The starting design is a 63-residue minibinder that lays two helices, and the loop between them, against a Clp R domain-containing protein from an Acidobacteriota bacterium.

Target: MFDQFTERARRVIFFARFEASKTGCHAISTEHLLLGLMRENMYLLQEFPPDSDLAAIMSELFSQPPAEPVPTSVDIPLTESARRVLQQSAHERYSLKHDLVTSGHLLLGILGEEESGACAVLKRYGVQREQVMTRMPDSSQEQGPPNPDIALDFLS

Starting design: MSEEEREDEGLSPELRLWRDAMEAYERFAEANPGVPPYGIPIPPELSRRLLEAIDAWLERFWR

Computed backbone of the complex, before any changes:
Amino acid sequence: MFDQFTERARRVIFFARFEASKTGCHAISTEHLLLGLMRENMYLLQEFPPDSDLAAIMSELFSQPPAEPVPTSVDIPLTESARRVLQQSAHERYSLKHDLVTSGHLLLGILGEEESGACAVLKRYGVQREQVMTRMPDSSQEQGPPNPDIALDFLS
Amino acid sequence: MSEEEREDEGLSPELRLWRDAMEAYERFAEANPGVPPYGIPIPPELSRRLLEAIDAWLERFWR
């Protein structure tokens, strides 16, 4: 199933779960998925404030203060909305006839979840499908370890 | 401290991978203070561990 996802796309999901765990959220939301994207590929989100104001974006994504971390013995499921984002991302790959689900397809999935909090933030900053389509990475760019291989990519 | 002491909590194999990956990433982050979300690249060995943990969880959950 998730062997159709690039390594980078799977790391986005890891960081979404990590952030939910650390902040005491007992479910992985669309906002957590967007935060994972911000960690892995801010190039997709050029409409966001530069150098960010990650704190400001975090405040828009999450209205509640962080709670105690969720114990590692407790499973943290996806919300229904976040589950639909992953399903839509796979659909976007299929519809576009691409090889793998990339971080770009994950972003398209969030945009397709129109009633979600993450999509509301994207709309506020003017992130639109057409813009994302021009910035989508190739599947090969998202396979392999992120660093130092990613660092080498940035240097070249 | 001891990984064996924490494994005695009766965690499933997936939750053990998750705990180990989280702790490895936290140690990396503590060793590199001031790293923003898009700062110091994650070492390949750490990335592999993160991927193992999330893949195990996604396979269990999605099935």
């Amino acid at each position: 199933m998730f062997d159709q996802f690039t390594e980078r796309a799977r790391r986005v999901i890891f960081f979404a779960r990590f952030e939910a765990s650390k902040t005491g959220c007992h479910a992985i939301s669309t906002e957590h998925l967007l935060l994972g994207l911000m960690r892995e590929n801010m190039y997709l989100l050029q409409e966001f404030p530069p150098d960010s104001d990650l704190a400001a974006i975090m405040s828009e994504l999450f209205s509640q203060p962080p709670a105690e971390p969720v114990p590692t013995s407790v499973d943290i499921p996806l919300t229904e909305s976040a589950r639909r984002v992953l399903q839509q991302s796979a659909h976007e790959r299929y519809s576009l006839k691409h090889d793998l689900v990339t971080s770009g397809h994950l972003l398209l999935g969030i945009l397709g979840e129109e009633e979600s909090g993450a999509c509301a933030v994207l709309k506020r900053y003017g992130v639109q499908r057409e813009q994302v389509m021009t910035r989508m990475p190739d599947s090969s760019q998202e396979q392999g370890p992120p660093n130092p291989d990613i660092a080498l990519d940035f240097l070249s | 401290m001891s990984e064996e002491e924490r494994e005695d909590e009766g965690l499933s194999p997936e939750l053990r991978l998750w705990r180990d990956a989280m702790e490895a990433y936290e140690r990396f982050a503590e060793a590199n203070p001031g790293v923003p979300p898009y700062g110091i690249p994650i070492p390949p060995e750490l990335s592999r561990r993160l991927l193992e943990a999330i893949d195990a969880w996604l396979e269990r959950f999605w099935r």

The binder's helix 2 sets W18, M22 and Y25 around the target's F18. Helix 3 runs past the target's R10, I13 and F14 and ends in three aromatic residues, W57, F61 and W62, near the target's L78. All structures and outcomes here are computed, and none has been checked by experiment. Replacements always refer to the binder, and each design is built on and compared with the incumbent, the best so far.

With E14Y, L15P and L50K, the binder is expected to bind far less tightly. Originally E14 lies near the target's like-charged D75, L15 touches the target's S73, and L50 rests on the target's F14 and F15. The variant cannot be placed reliably, so its contacts are unknown. Proline inside a helix and a charge against aromatic rings are both plausible causes.

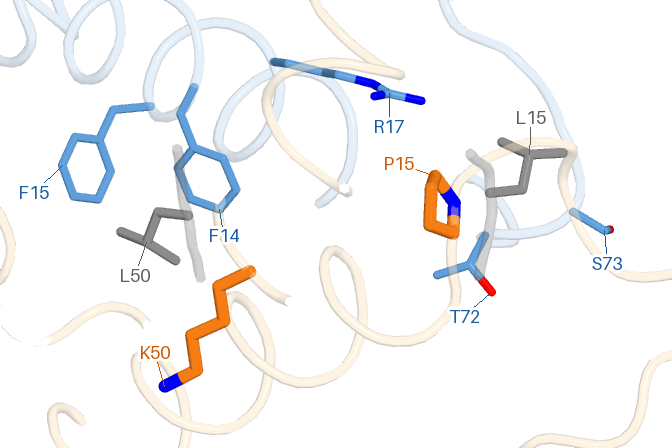
L15P and L50K, laid onto the earlier pose near the target's F14, F15 and S73, with old side chains gray, new ones orange and target residues blue. Dashes in these pictures mark polar contacts in a single prediction; only those that persist from model to model count as bonds in the text.

The pair P43H and I54Y greatly weakens predicted affinity. The loop's H43 gains a hydrogen bond to the backbone of the target's I150 and packs against that tail. In helix 3, however, I54 meets the target's R10, I13 and F14, whereas Y54 loses F14. Tyrosine may be too bulky here, though its effect is not isolated.

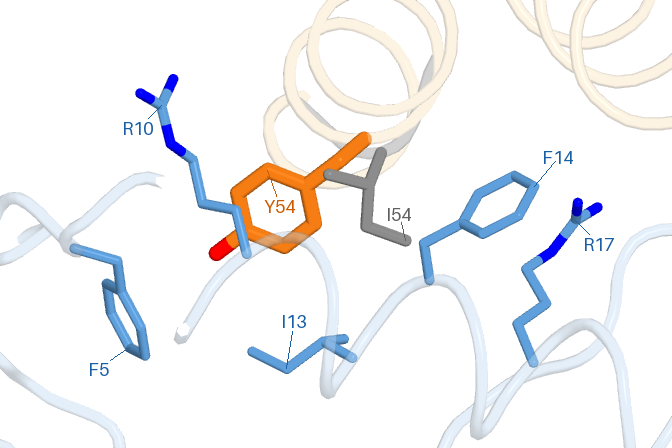
I54Y beside the target's R10, I13 and F14.

Together, P44Y, L50A and L58I are predicted to weaken binding. Each costs helix 3 some contact with the target: position 44 loses N147 and P148, position 50 loses F15, and position 58 loses I13. Thinner packing probably explains the result, but the blame cannot be divided.

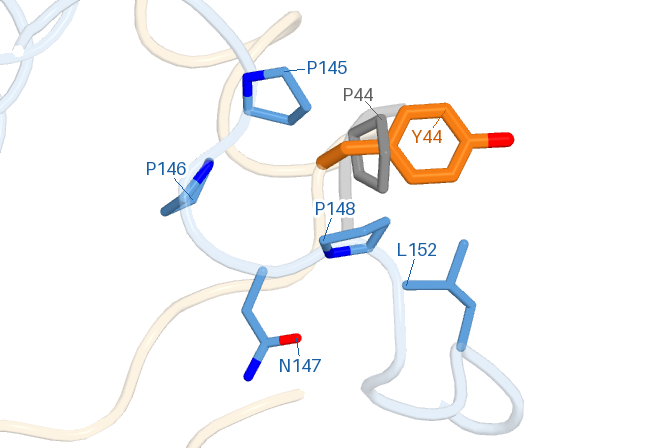
P44Y near the target's P145, N147 and P148.

The sequence containing I54V and F61Q is modelled to bind more tightly. The smaller V54 still reaches the target's R10, I13 and F14. At position 61, a ring lying on the target's P77, L78 and R83 gives way to an amide that hydrogen-bonds to its D75. An easier fit or the new polar contact could be responsible. Both replacements enter the incumbent.

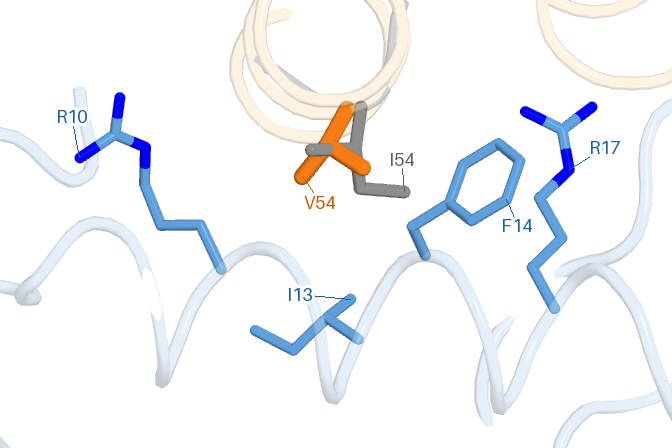
I54V against the target's R10, I13 and F14.

L50S renders the binder much less sticky toward the target in the prediction. Both leucine and serine touch the target's F14, so contact partners alone do not explain the drop. Presumably a small hydroxyl group is a poor substitute for leucine's hydrocarbon surface against that ring.

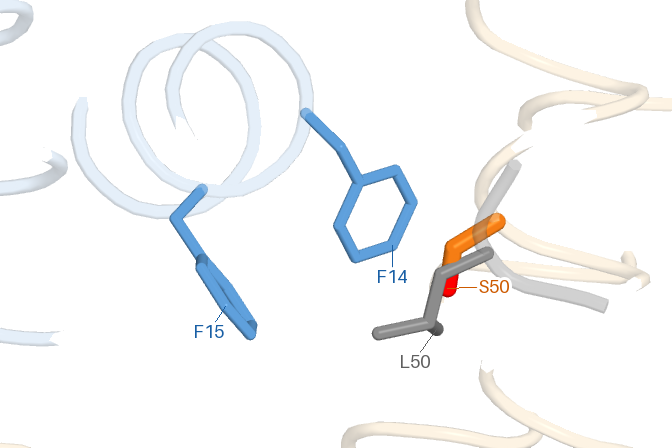
L50S beside the target's F14 and F15.

With W57Y, binding is expected to be tighter. Tyrosine preserves this helix 3 position's packing on the target's R17, I28 and L78, and exchanges tryptophan's hydrogen bond to D75 for bonds to the backbone of the target's I76 and L78. A hydroxyl can both donate and accept, which likely suits this stretch of loop backbone. The replacement is carried forward.

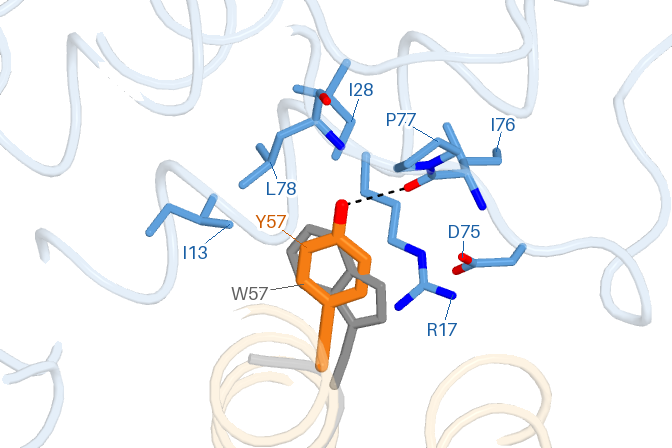
W57Y among the target's R17, I28, I76 and L78.

S47F lowers the computed affinity. Near the start of helix 3, serine hydrogen-bonds to the target's R11, while phenylalanine only lies against the target's R11, G144 and P145. The added packing apparently does not repay the lost bond or the cost of fitting a ring.

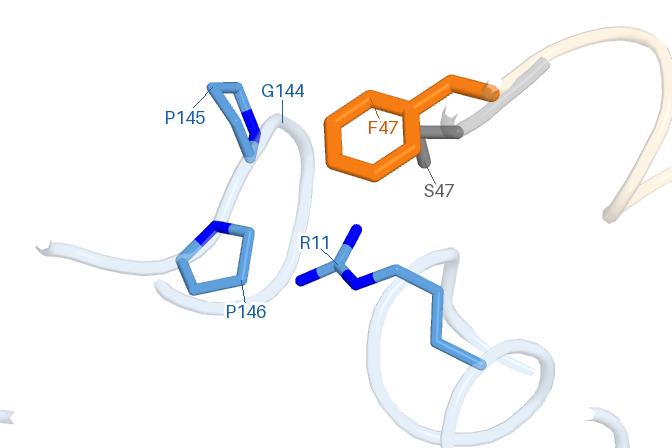
S47F near the target's R11, G144 and P145.

R19E with E26F, both in helix 2, is predicted to reduce binding. Position 19 stays on the target's T72 despite its reversed charge. E26 touches the target's F18 and forms a salt bridge with its K22, whereas F26 finds no lasting partner. That loss may matter, but so may the charge reversal.

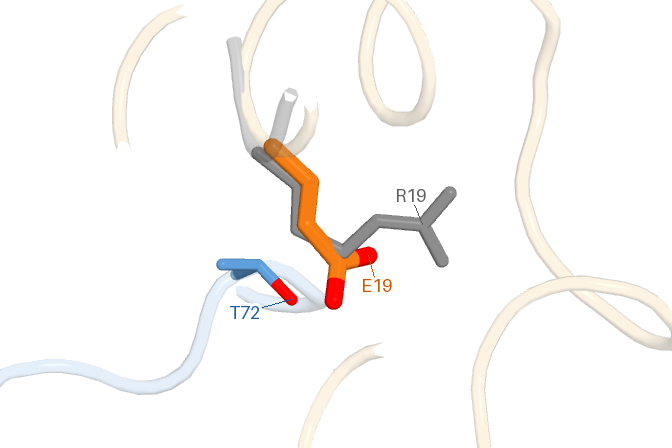
R19E beside the target's T72.

The sequence containing Y25F is modelled to bind about as tightly as the incumbent, which stays. The ring remains on the target's F14, F15 and F18, but the hydrogen bond to its R39 goes with the hydroxyl. The ring therefore seems to be the useful part.

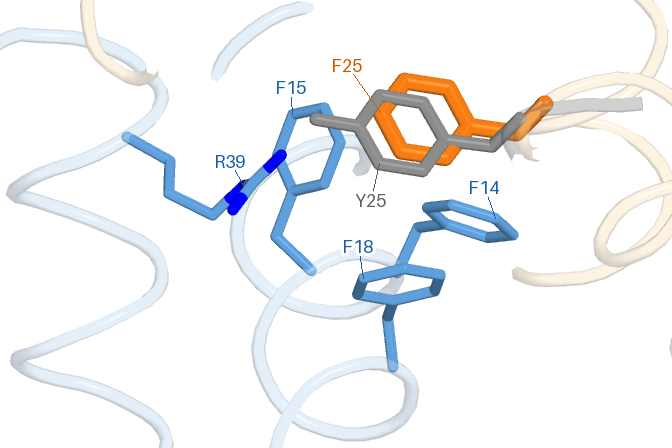
Y25F among the target's F14, F15, F18 and R39.

P41Y makes the binder neither more nor less sticky in the model. This loop proline has no persistent target contact in the incumbent, and tyrosine merely grazes the target's P145 and P146. Such a glancing touch seems to add little, and proline is retained.

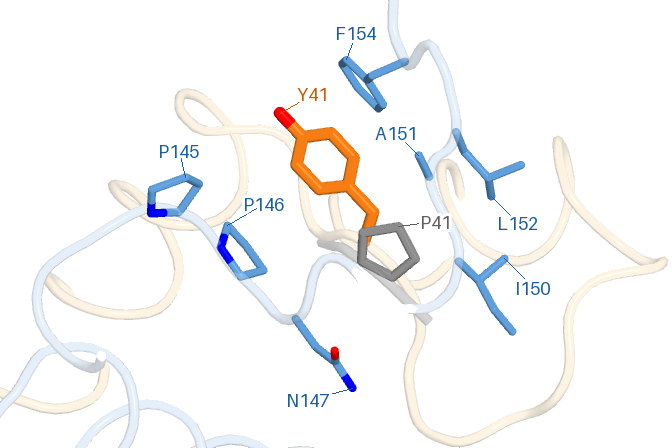
P41Y near the target's P145 and P146.

With L50I and Q61R, the binder is expected to bind about as tightly. I50 remains hydrophobic against the target's F14 and also reaches its R11. Q61, which in the incumbent hydrogen-bonds through backbone to the target's R83, becomes an arginine paired with the target's D75. Both changes may be tolerated, or they may cancel; neither is kept.

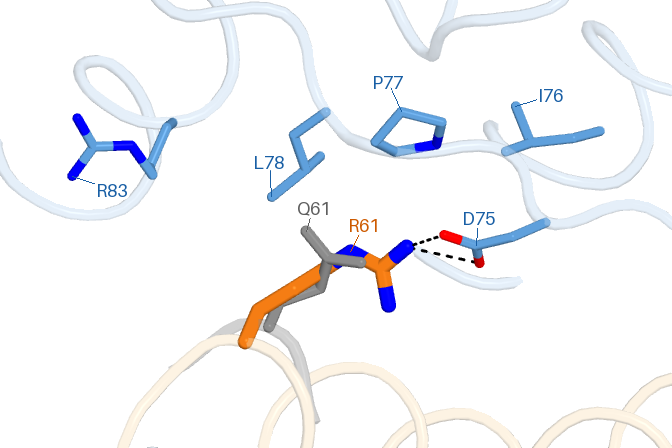
Q61R near the target's D75 and R83.

L11V leaves predicted affinity essentially as it is. In the loop before helix 2, leucine rests on the target's S73, and the shorter valine only brushes it. This peripheral contact appears to count for little, and the incumbent stands.

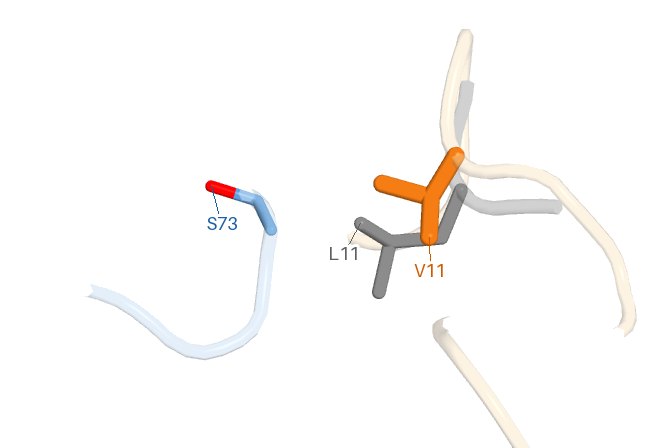
L11V beside the target's S73.

Y38N with I40L is predicted to leave binding about unchanged. Y38 lies on the target's M38 and L54 and hydrogen-bonds to the latter's backbone, while N38 meets the target's R39 and M42 instead. Position 40 has no stable target contact either way. The connecting loop seems adaptable, and the pair is set aside.

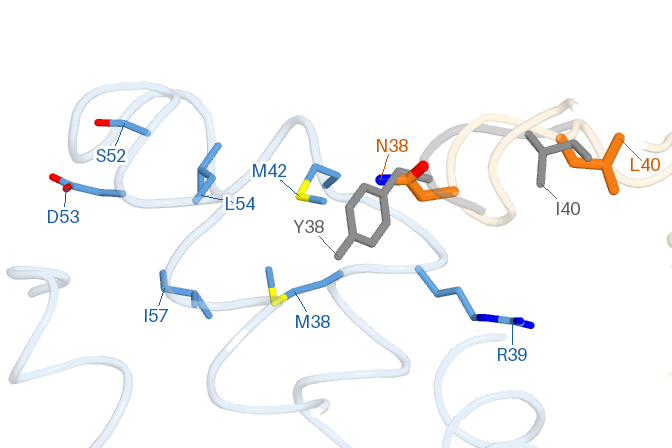
Y38N and I40L near the target's M38, R39, M42 and L54.

The sequence containing E14Q, E26I and P37A is modelled to bind with similar strength. The binder's E14 pairs with the target's R17 but sits near its negative D75; neutral glutamine hydrogen-bonds to both. I26 keeps the target's F18 while giving up the bridge to K22, and position 37 skims the target's R39 as before. The K22 bridge thus looks dispensable in this combination, so losing it may not be the whole story for E26F. The incumbent is unchanged.

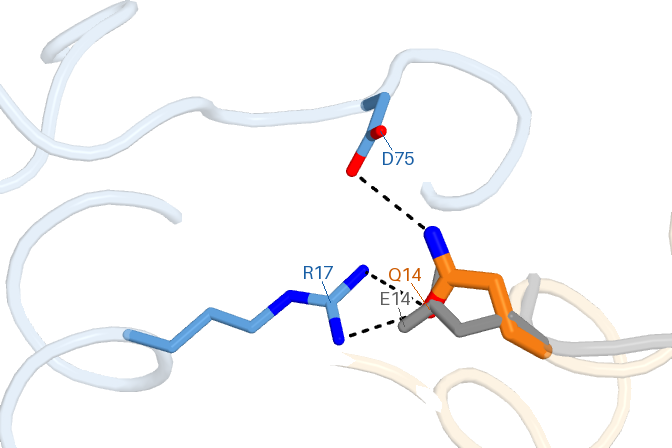
E14Q near the target's R17 and D75.

W18H and M22V leave the binder about as sticky in the prediction. Histidine keeps the target's R17 and T72 but loses tryptophan's contacts with its F14 and F18. V22 stays on the target's F18 and swaps S21 and K22 for T72. New helix 3 contacts with the target's R10, F14 and F15 may compensate. The pair is not adopted.

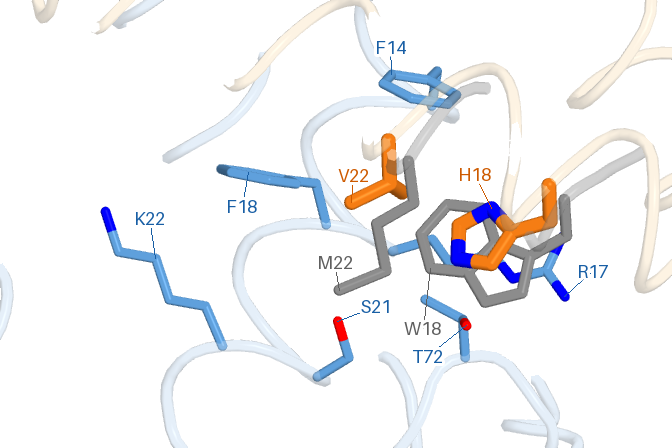
W18H and M22V around the target's F14, R17, F18 and T72.

With M22V, F28L and W62F, the binder is expected to bind more tightly. V22 again sits on the target's F18 and T72, and position 28 makes no consistent target contact before or after. At the end of helix 3, F62 keeps the target's F2, R83, L86 and Q87 and trades M1 for L78. The smaller ring may seat better, but no replacement can be credited alone. All three are kept.

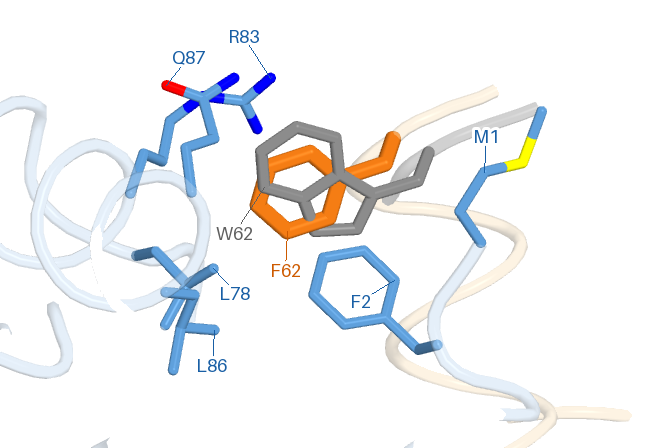
W62F among the target's F2, L78, R83, L86 and Q87.

This incumbent is the best design overall. It carries M22V, F28L, I54V, W57Y, F61Q and W62F, and is predicted to bind far better than the start, with a confidently modelled interface.

Final design: MSEEEREDEGLSPELRLWRDAVEAYERLAEANPGVPPYGIPIPPELSRRLLEAVDAYLERQFR

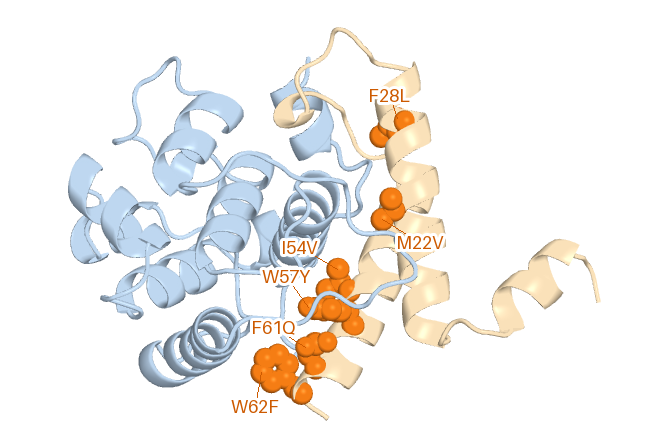
The final complex, with the target pale blue, the binder pale orange and side chains that differ from the start as orange spheres.

Against this target, the predictions favor a closely fitted helix 3. Binder position 50 wants a hydrophobic side chain, such as leucine, on the target's F14. Position 54 suits a compact valine against the target's R10, I13 and F14, and position 57 a tyrosine that reaches the backbone of its I76 and L78. Serine at 47 holds the target's R11. Glutamine at 61 and phenylalanine at 62 are favored too, though only in combination with other replacements. In helix 2, a ring at 25 covers the target's aromatic patch with or without a hydroxyl, while loop positions 11, 38, 40 and 41 tolerate the changes tried. The predictions argue against serine at 50 and phenylalanine at 47 and, less certainly, against lysine or alanine at 50, a large ring at 54 and proline within helix 2.